# Nanobody variants against a bacterial VOC domain-containing protein

Target, a bacterial VOC domain-containing protein: MESSGDIESLSAITLATHDMARAVRFYRALGFRIVHGGENEAFTSFALGSSFLNLTGETHAPIGFWGRVIIYVSDVDAFYRRAKAHGIEPQFEPRDAPWNERYFHLTDPDGHELSFARPL

Starting nanobody, numbered sequentially along the chain: EVQLVESGGGLVQPGGSLRLSCAASRFYLDGYTMYWVRQAPGKGLEWVSEINPDGGSKKYPDSVKGRFTISRDNAKNTLYLQMNSLRPEDTAVYYCAAKGRFMTQDNHLKEVEYRGQGTLVTVSS

In silico complex, binder last:
């Protein structure tokens, strides 16, 4: 009897960057915690609960829109204020969504779209 | 190479205080559980303190609770142990350690533990 091969979880997402140092500074300023790599490395991994957000170095064409990563945080308004305090400009102020979450969006230095959210 | 380097050990009289430091190089402490262990002469390793990555959870065994305080400064990549009301039985080599896990570029989950070389604390009249 073979295993069923059931989907268990999202383990990681890896985003491309053409400036690792800039990207690492952005995510660290927001409070992401490095567990591997860093500003001068080709690959960086941040802890995201039981999952990971990774960065991999690319020196090619600009990254186009491909989707949005949604990340739950403990306090959306506090996270927003931290972003602003570090000179990061969110796309809009936190708001309540009709799907019962509070959220706001950011664009990272490479053009990746992020949503920071929490269920109401 | 990854290194943890302890400092601040020395000779102190009973009742005295010492502050140990642990500097990390070639990795960031940010996402690691950090802890202190000690080894008294002729004894095995004894866990002394633990602190989670954001500093919100600190743990101590009864033998040091109330006398020792662990703290971390992620911006300086440094872990600390403040030791007060020292007793002769606190005499030991104190080691800084980090425990964590990360995703490699090859999509392998690695679990790692790093330990420093230790710093000697002697509590004696």
């Amino acid at each position: 009897m073979e295993s069923s091969g059931d989907i268990e979880s999202l383990s990681a997402i890896t985003l491309a960057t053409h400036d690792m140092a800039r990207a690492v500074r952005f995510y660290r300023a927001l409070g992401f915690r490095i567990v591997h790599g860093g500003e001068n490395e080709a690959f960086t991994s941040f802890a995201l609960g039981s999952s990971f957000l990774n960065l991999t170095g690319e020196t090619h064409a600009p990254i186009g829109f491909w989707g949005r990563v949604i990340i739950y945080v403990s306090d959306v308004d506090a996270f927003y204020r931290r972003a602003k305090a570090h000179g990061i400009e969110p796309q809009f102020e936190p708001r309540d969504a009709p799907w019962n979450e509070r959220y706001f969006h950011l664009t990272d230095p490479d053009g990746h779209e992020l949503s920071f959210a929490r269920p109401l | 190479e990854v290194q943890l380097v302890e400092s601040g050990g020395g000779l102190v009289q009973p009742g005295g205080s010492l502050r140990l430091s642990c500097a990390a190089s070639r990795f960031y402490l940010d996402g690691y559980t950090m802890y202190w262990v000690r080894q008294a002469p002729g004894k095995g390793l004894e866990w002394v303190s633990e602190i989670n990555p954001d500093g919100g959870s600190k743990k101590y065994p009864d033998s040091v609770k109330g006398r020792f305080t662990i703290s971390r400064d992620n911006a300086k990549n440094t872990l600390y142990l403040q030791m007060n009301s020292l007793r002769p039985e606190d005499t030991a080599v104190y080691y800084c350690a980090a425990k964590g896990r990360f995703m490699t570029q090859d999509n392998h989950l690695k679990e790692v533990e790093y330990r420093g070389q230790g710093t000697l604390v002697t509590v004696s009249s």

All structures and outcomes here come from comparing computed models of the complex, and none is measured.

## CDR3 and CDR1 around target Val35

F102I, in CDR3, ranks far higher than the starting sequence. Binder Phe102 rests against target Val35 and His36, whereas the smaller, branched isoleucine keeps only Val35. Its CDR3 neighbours gain contacts: Met103 reaches target Ala12, Thr104 meets target His36, and Asp106 hydrogen-bonds to target Thr14, although Gln105 leaves target Phe43. Removing the ring may let the rest of the loop settle more closely. This variant becomes the parent sequence.

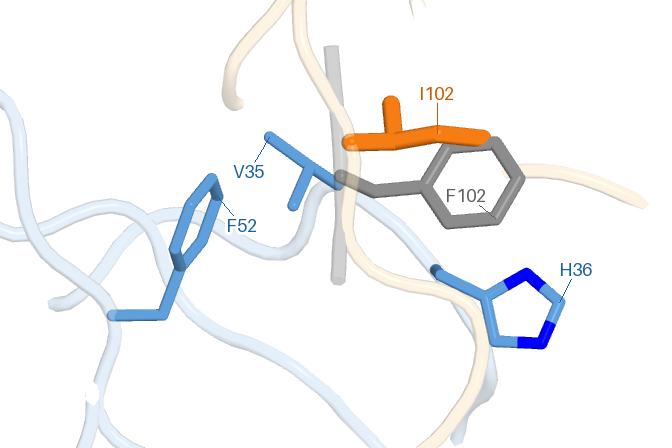
F102I beside target Val35, His36 and Phe52, with the old side chain in gray, the new one in orange and target residues in blue. In every panel, a dashed line is a polar contact in that particular model; the text follows the consensus of the predictions, so the two can differ.

With Y32I, in CDR1, predicted affinity falls. Binder Tyr32 lies against target Val35 and hydrogen-bonds to its backbone. Isoleucine, shorter and without a hydroxyl, finds no lasting contact, and binder Asp30 also stops touching target Ile34. The parent sequence keeps its tyrosine.

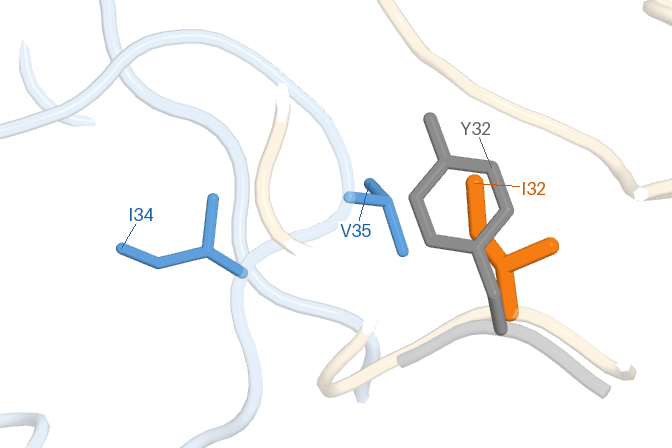
Y32I with target Ile34 and Val35.

## The contacts at target Ile34 and Phe52

Y28R+L109F underperforms the parent sequence by a wide margin in silico. In CDR1, Tyr28 sits against target Arg28, Ile34 and Gly38, while in CDR3, Leu109 touches target Phe52. The double mutant cannot be placed reliably on the target, so its contacts are unknown. A new arginine could be repelled by the target's Arg28, and phenylalanine could crowd Phe52, but the two effects cannot be separated. Neither mutation is kept.

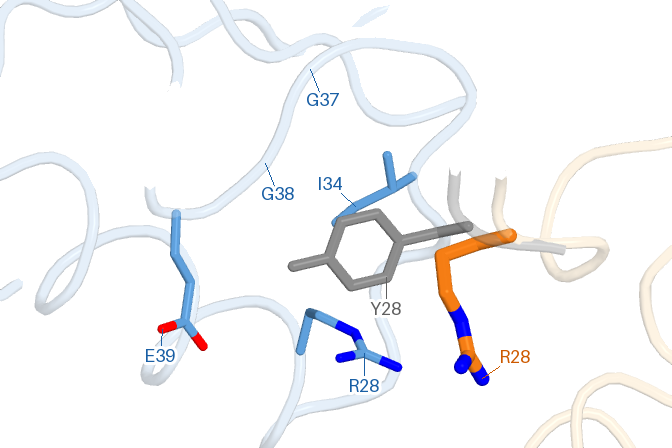
Y28R among target Arg28, Ile34, Gly37, Gly38 and Glu39.

## Side chains facing target Val35 and His36

Y32S is predicted to destabilize the complex severely. Serine retains a hydroxyl, but probably holds it too close to the binder's main chain to reproduce the tyrosine's hydrogen bond to target Val35. It also has little nonpolar surface to offer the valine. The modelled binding mode is too uncertain to confirm either explanation.

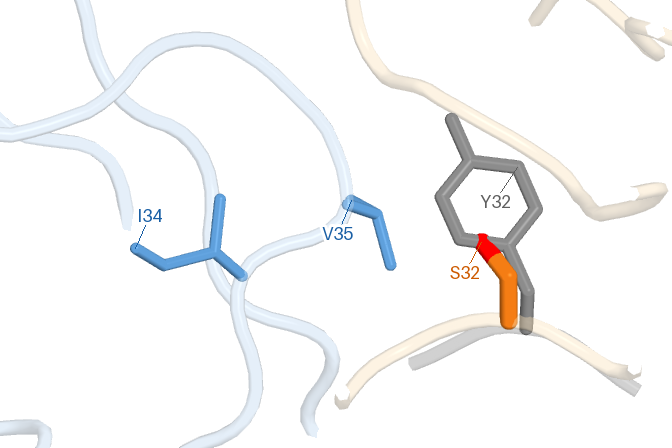
Y32S next to target Ile34 and Val35.

Y32N ranks far below the parent sequence. Asparagine can donate and accept hydrogen bonds, yet the tyrosine's hold on target Val35 gives way to a complex with no dependable geometry. Taken with isoleucine and serine, this suggests that neither nonpolar bulk nor a polar group is enough alone. Tyr32 stays.

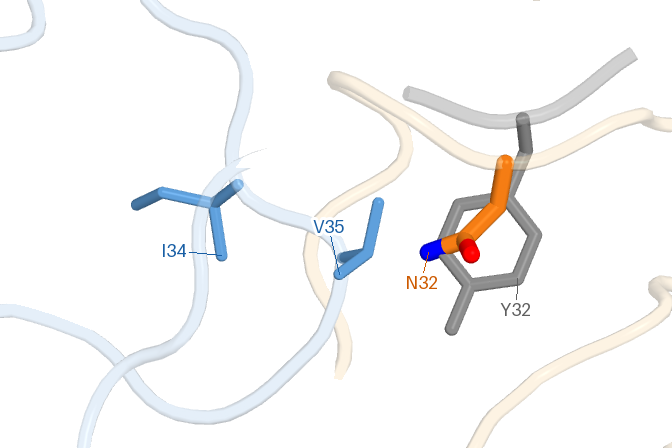
Y32N alongside target Ile34 and Val35.

Under I102W, the modelled interface deteriorates sharply. Where binder Ile102 touches only target Val35, tryptophan also reaches His36, Phe43 and Ser45, and binder Gln105 returns to Phe43. However, binder Met103, Thr104 and Asp106 lose their respective contacts with target Ala12, His36 and Thr14.

Both phenylalanine and tryptophan therefore trail isoleucine here. A large ring seems to make its own contacts at the expense of the surrounding loop, and Ile102 is retained.

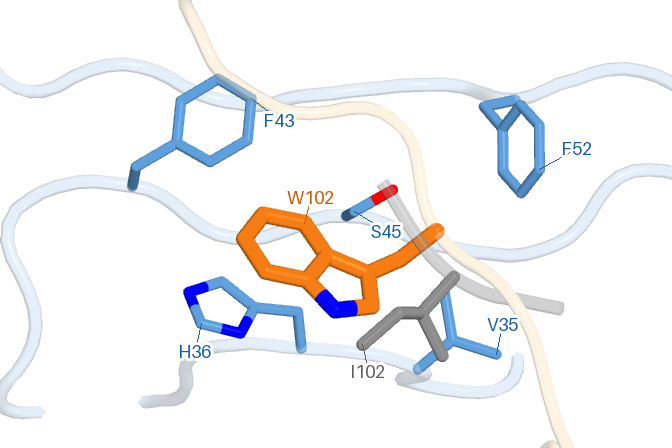
I102W with target Val35, His36, Phe43, Ser45 and Phe52.

## The target loop from Arg33 to Glu39

D54S+T104D raises predicted affinity. In CDR2, replacing Asp54 with serine gives up a salt bridge to target Arg33 and leaves only a glancing contact. In CDR3, Asp104 lies against target His36, as the threonine does. Elsewhere, binder Tyr28 gains a hydrogen bond to the backbone of target Glu39, Ile102 reaches target His36 and Gln105 meets target Phe43, while Asp106 parts from target Thr14.

A carboxylate may suit the neighbouring histidine, or the benefit may come from a small shift of the whole interface. Neither mutation is tested alone, so the credit belongs to the pair, and both enter the parent sequence.

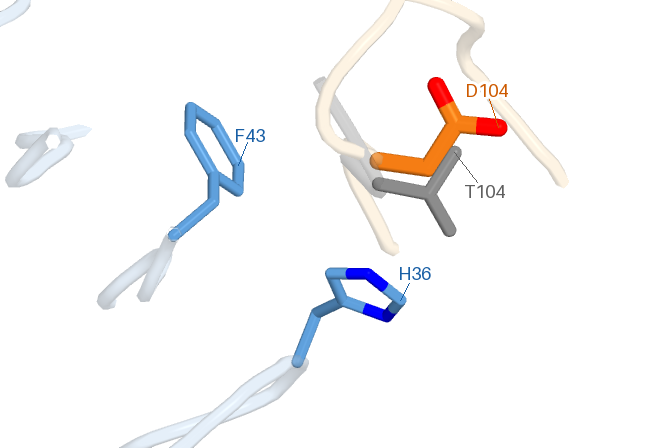
T104D near target His36 and Phe43.

G31V, in CDR1, ranks far lower than this new parent sequence. Binder Gly31 forms a main-chain hydrogen bond with the backbone of target Ile34. Valine instead leans on target Arg33 and Ala47, and the binding mode shifts. Binder Tyr28 leaves target Arg28, Ile34 and Gly38 for Arg33, which also forms a salt bridge with binder Asp30. The two backbones can probably approach so closely only because glycine has no side chain. The mutation is dropped.

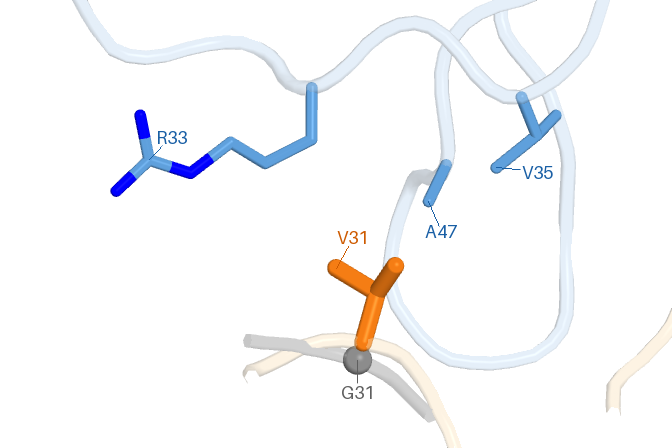
G31V with target Arg33, Val35 and Ala47, the old binder superimposed on the new pose.

## CDR3 on the target's strands

Predicted affinity falls steeply with M103S. Binder Met103 spans Ala12 and Phe52, nonpolar residues on the target's strands that suit a long, flexible, hydrophobic side chain. The serine variant has no well-defined placement. A short polar residue presumably cannot cover that surface, and methionine is kept.

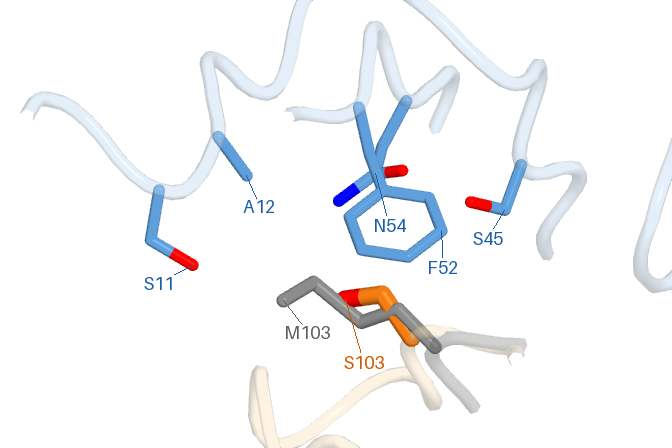
M103S among target Ser11, Ala12, Ser45, Phe52 and Asn54.

R101N+Q105F is predicted to destabilize the complex greatly. Binder Arg101 hydrogen-bonds to the backbone of target Ser50 and lies along Phe52. The shorter asparagine loses that bond and only grazes target Val35 and Phe52. At binder position 105, phenylalanine contacts target Phe43 just as glutamine does. The contacts point to the loss of arginine as the likelier cause, though the pair leaves this unproven. Both mutations are set aside.

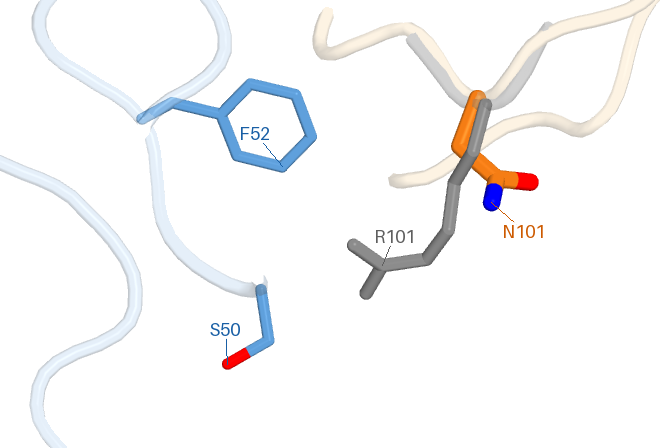
R101N beside target Ser50 and Phe52.

## Around target Arg28, Asn54 and Phe52

With Y28E+N107D, the modelled interface deteriorates badly. The first mutation removes the tyrosine that covers target Arg28, Ile34 and Gly38 and bonds to the Glu39 backbone. The second puts a charge on a CDR3 residue that only brushes target Asn54. Glutamate might be expected to pair with the target's arginine, but no trustworthy arrangement of the complex emerges. Losing the ring is a plausible cause, although binder Asp107 may contribute. The parent sequence is unchanged.

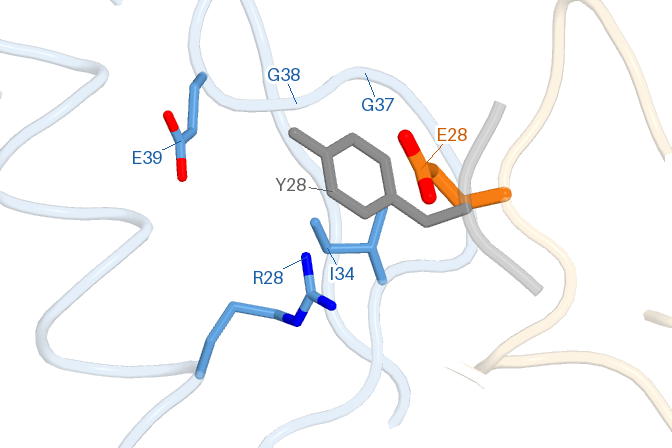
Y28E with target Arg28, Ile34, Gly37, Gly38 and Glu39.

L109V outperforms the parent sequence in silico. Leucine and valine at this CDR3 position both sit against target Phe52, and no other contact changes, so the contacts do not explain the gain. The compact, beta-branched valine may fit beside the ring more easily or help shape the loop. It is carried forward.

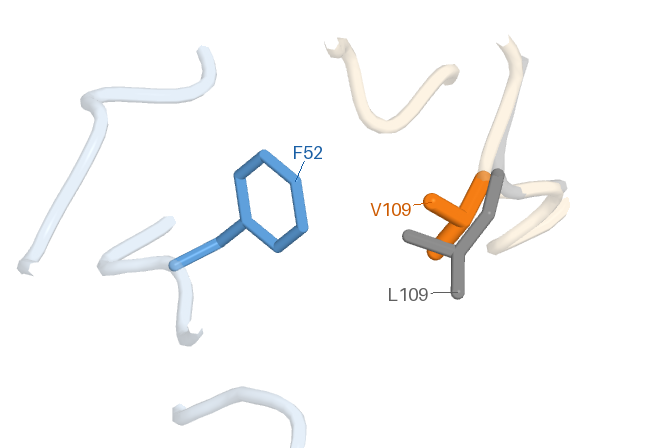
L109V next to target Phe52.

## Nonpolar contacts at target Val35 and Ala12

Y32I, now made in the parent sequence carrying Ser54, Asp104 and Val109, ranks far lower. In this background isoleucine does touch target Val35, but the hydrogen bond to that residue's backbone is gone, as is the one from binder Asp30 to the backbone of target Ile34. Nonpolar contact with the valine appears insufficient, and the tyrosine may also help position the rest of CDR1. The mutation is not kept.

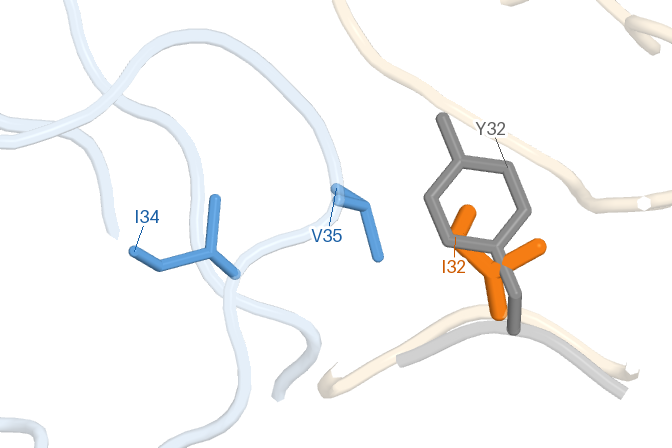
Y32I shown with target Ile34 and Val35.

M103V underperforms heavily in silico. Valine preserves the methionine's contact with target Phe52 but no longer reaches Ala12, and binder Ile102 loses target His36. Together with the serine variant, this suggests that position 103 needs length as well as hydrophobicity. Met103 remains.

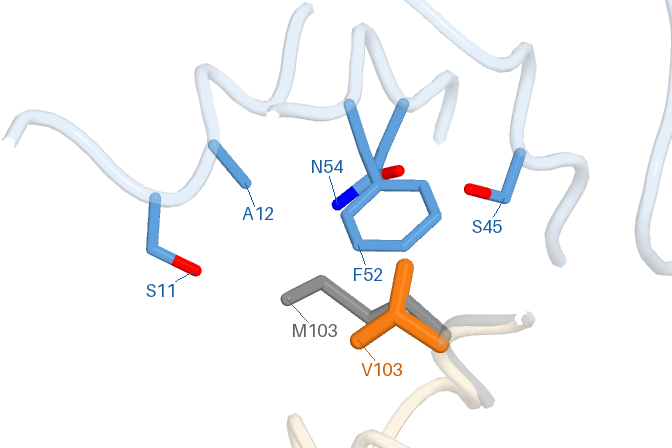
M103V with target Ser11, Ala12, Ser45, Phe52 and Asn54.

## CDR1 along the target backbone

G31W brings a large fall in predicted affinity. It puts the bulkiest side chain where binder Gly31 bonds, backbone to backbone, with target Ile34, and the nanobody's position on the target becomes uncertain. As with valine, a lack of room is the likely reason, and glycine is retained.

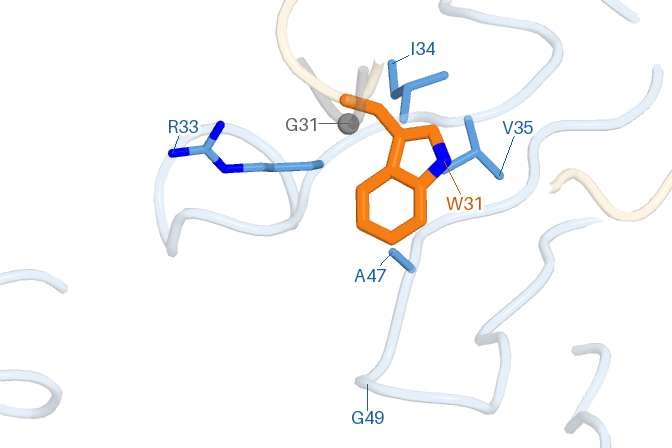
G31W among target Arg33, Ile34, Val35, Ala47 and Gly49.

Y32V is predicted to destabilize the complex strongly. Valine maintains no consistent contact with the target, so both the nonpolar contact and the backbone hydrogen bond at target Val35 are lost. Like the other replacements here, it probably lacks the tyrosine's combination of reach, broad surface and polar tip. The parent sequence stands.

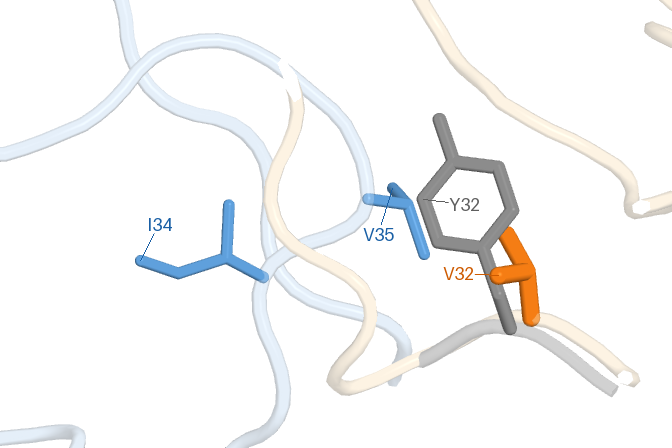
Y32V beside target Ile34 and Val35.

## The whole interface

The best variant of the series is D54S+F102I+T104D+L109V. It ranks far higher than the starting nanobody, and its interface is predicted with confidence.

Its sequence: EVQLVESGGGLVQPGGSLRLSCAASRFYLDGYTMYWVRQAPGKGLEWVSEINPSGGSKKYPDSVKGRFTISRDNAKNTLYLQMNSLRPEDTAVYYCAAKGRIMDQDNHVKEVEYRGQGTLVTVSS

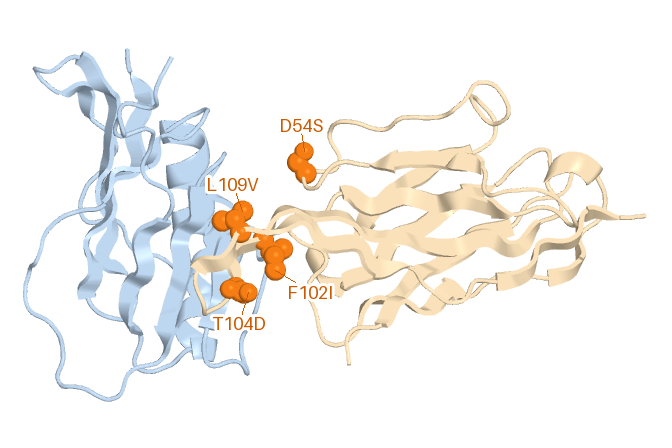
The whole final complex, with the target in pale blue, the binder in pale orange and the side chains that differ from the start as orange spheres.

The predictions favor a binder that holds the target's Arg33 to Glu39 loop with CDR1, using hydrogen bonds to the target backbone. This calls for glycine at position 31 to allow a close approach, and tyrosine at 32 to both cover and bond to target Val35. Tyrosine also appears preferred at 28, although it is only replaced in double mutants. Binder Asp30, which is never varied, adds a salt bridge to Arg28 on a target helix and a hydrogen bond to the backbone of target Ile34.

In CDR3, the predictions favor nonpolar side chains matched to the space available: isoleucine at 102 against target Val35 and His36, a long methionine at 103 across target Ala12 and Phe52, and a compact valine at 109 beside Phe52. Arginine at 101 and aspartate at 104, along with serine at 54 in CDR2, have support from paired mutations only. The salt bridge from position 54 appears dispensable, at least with Asp104 present.

The changes to avoid, by these models, are added bulk at binder position 31, smaller substitutes for Tyr32, aromatic rings at 102, short residues at 103 and, less certainly, a charge at 28 or a shortened side chain at 101.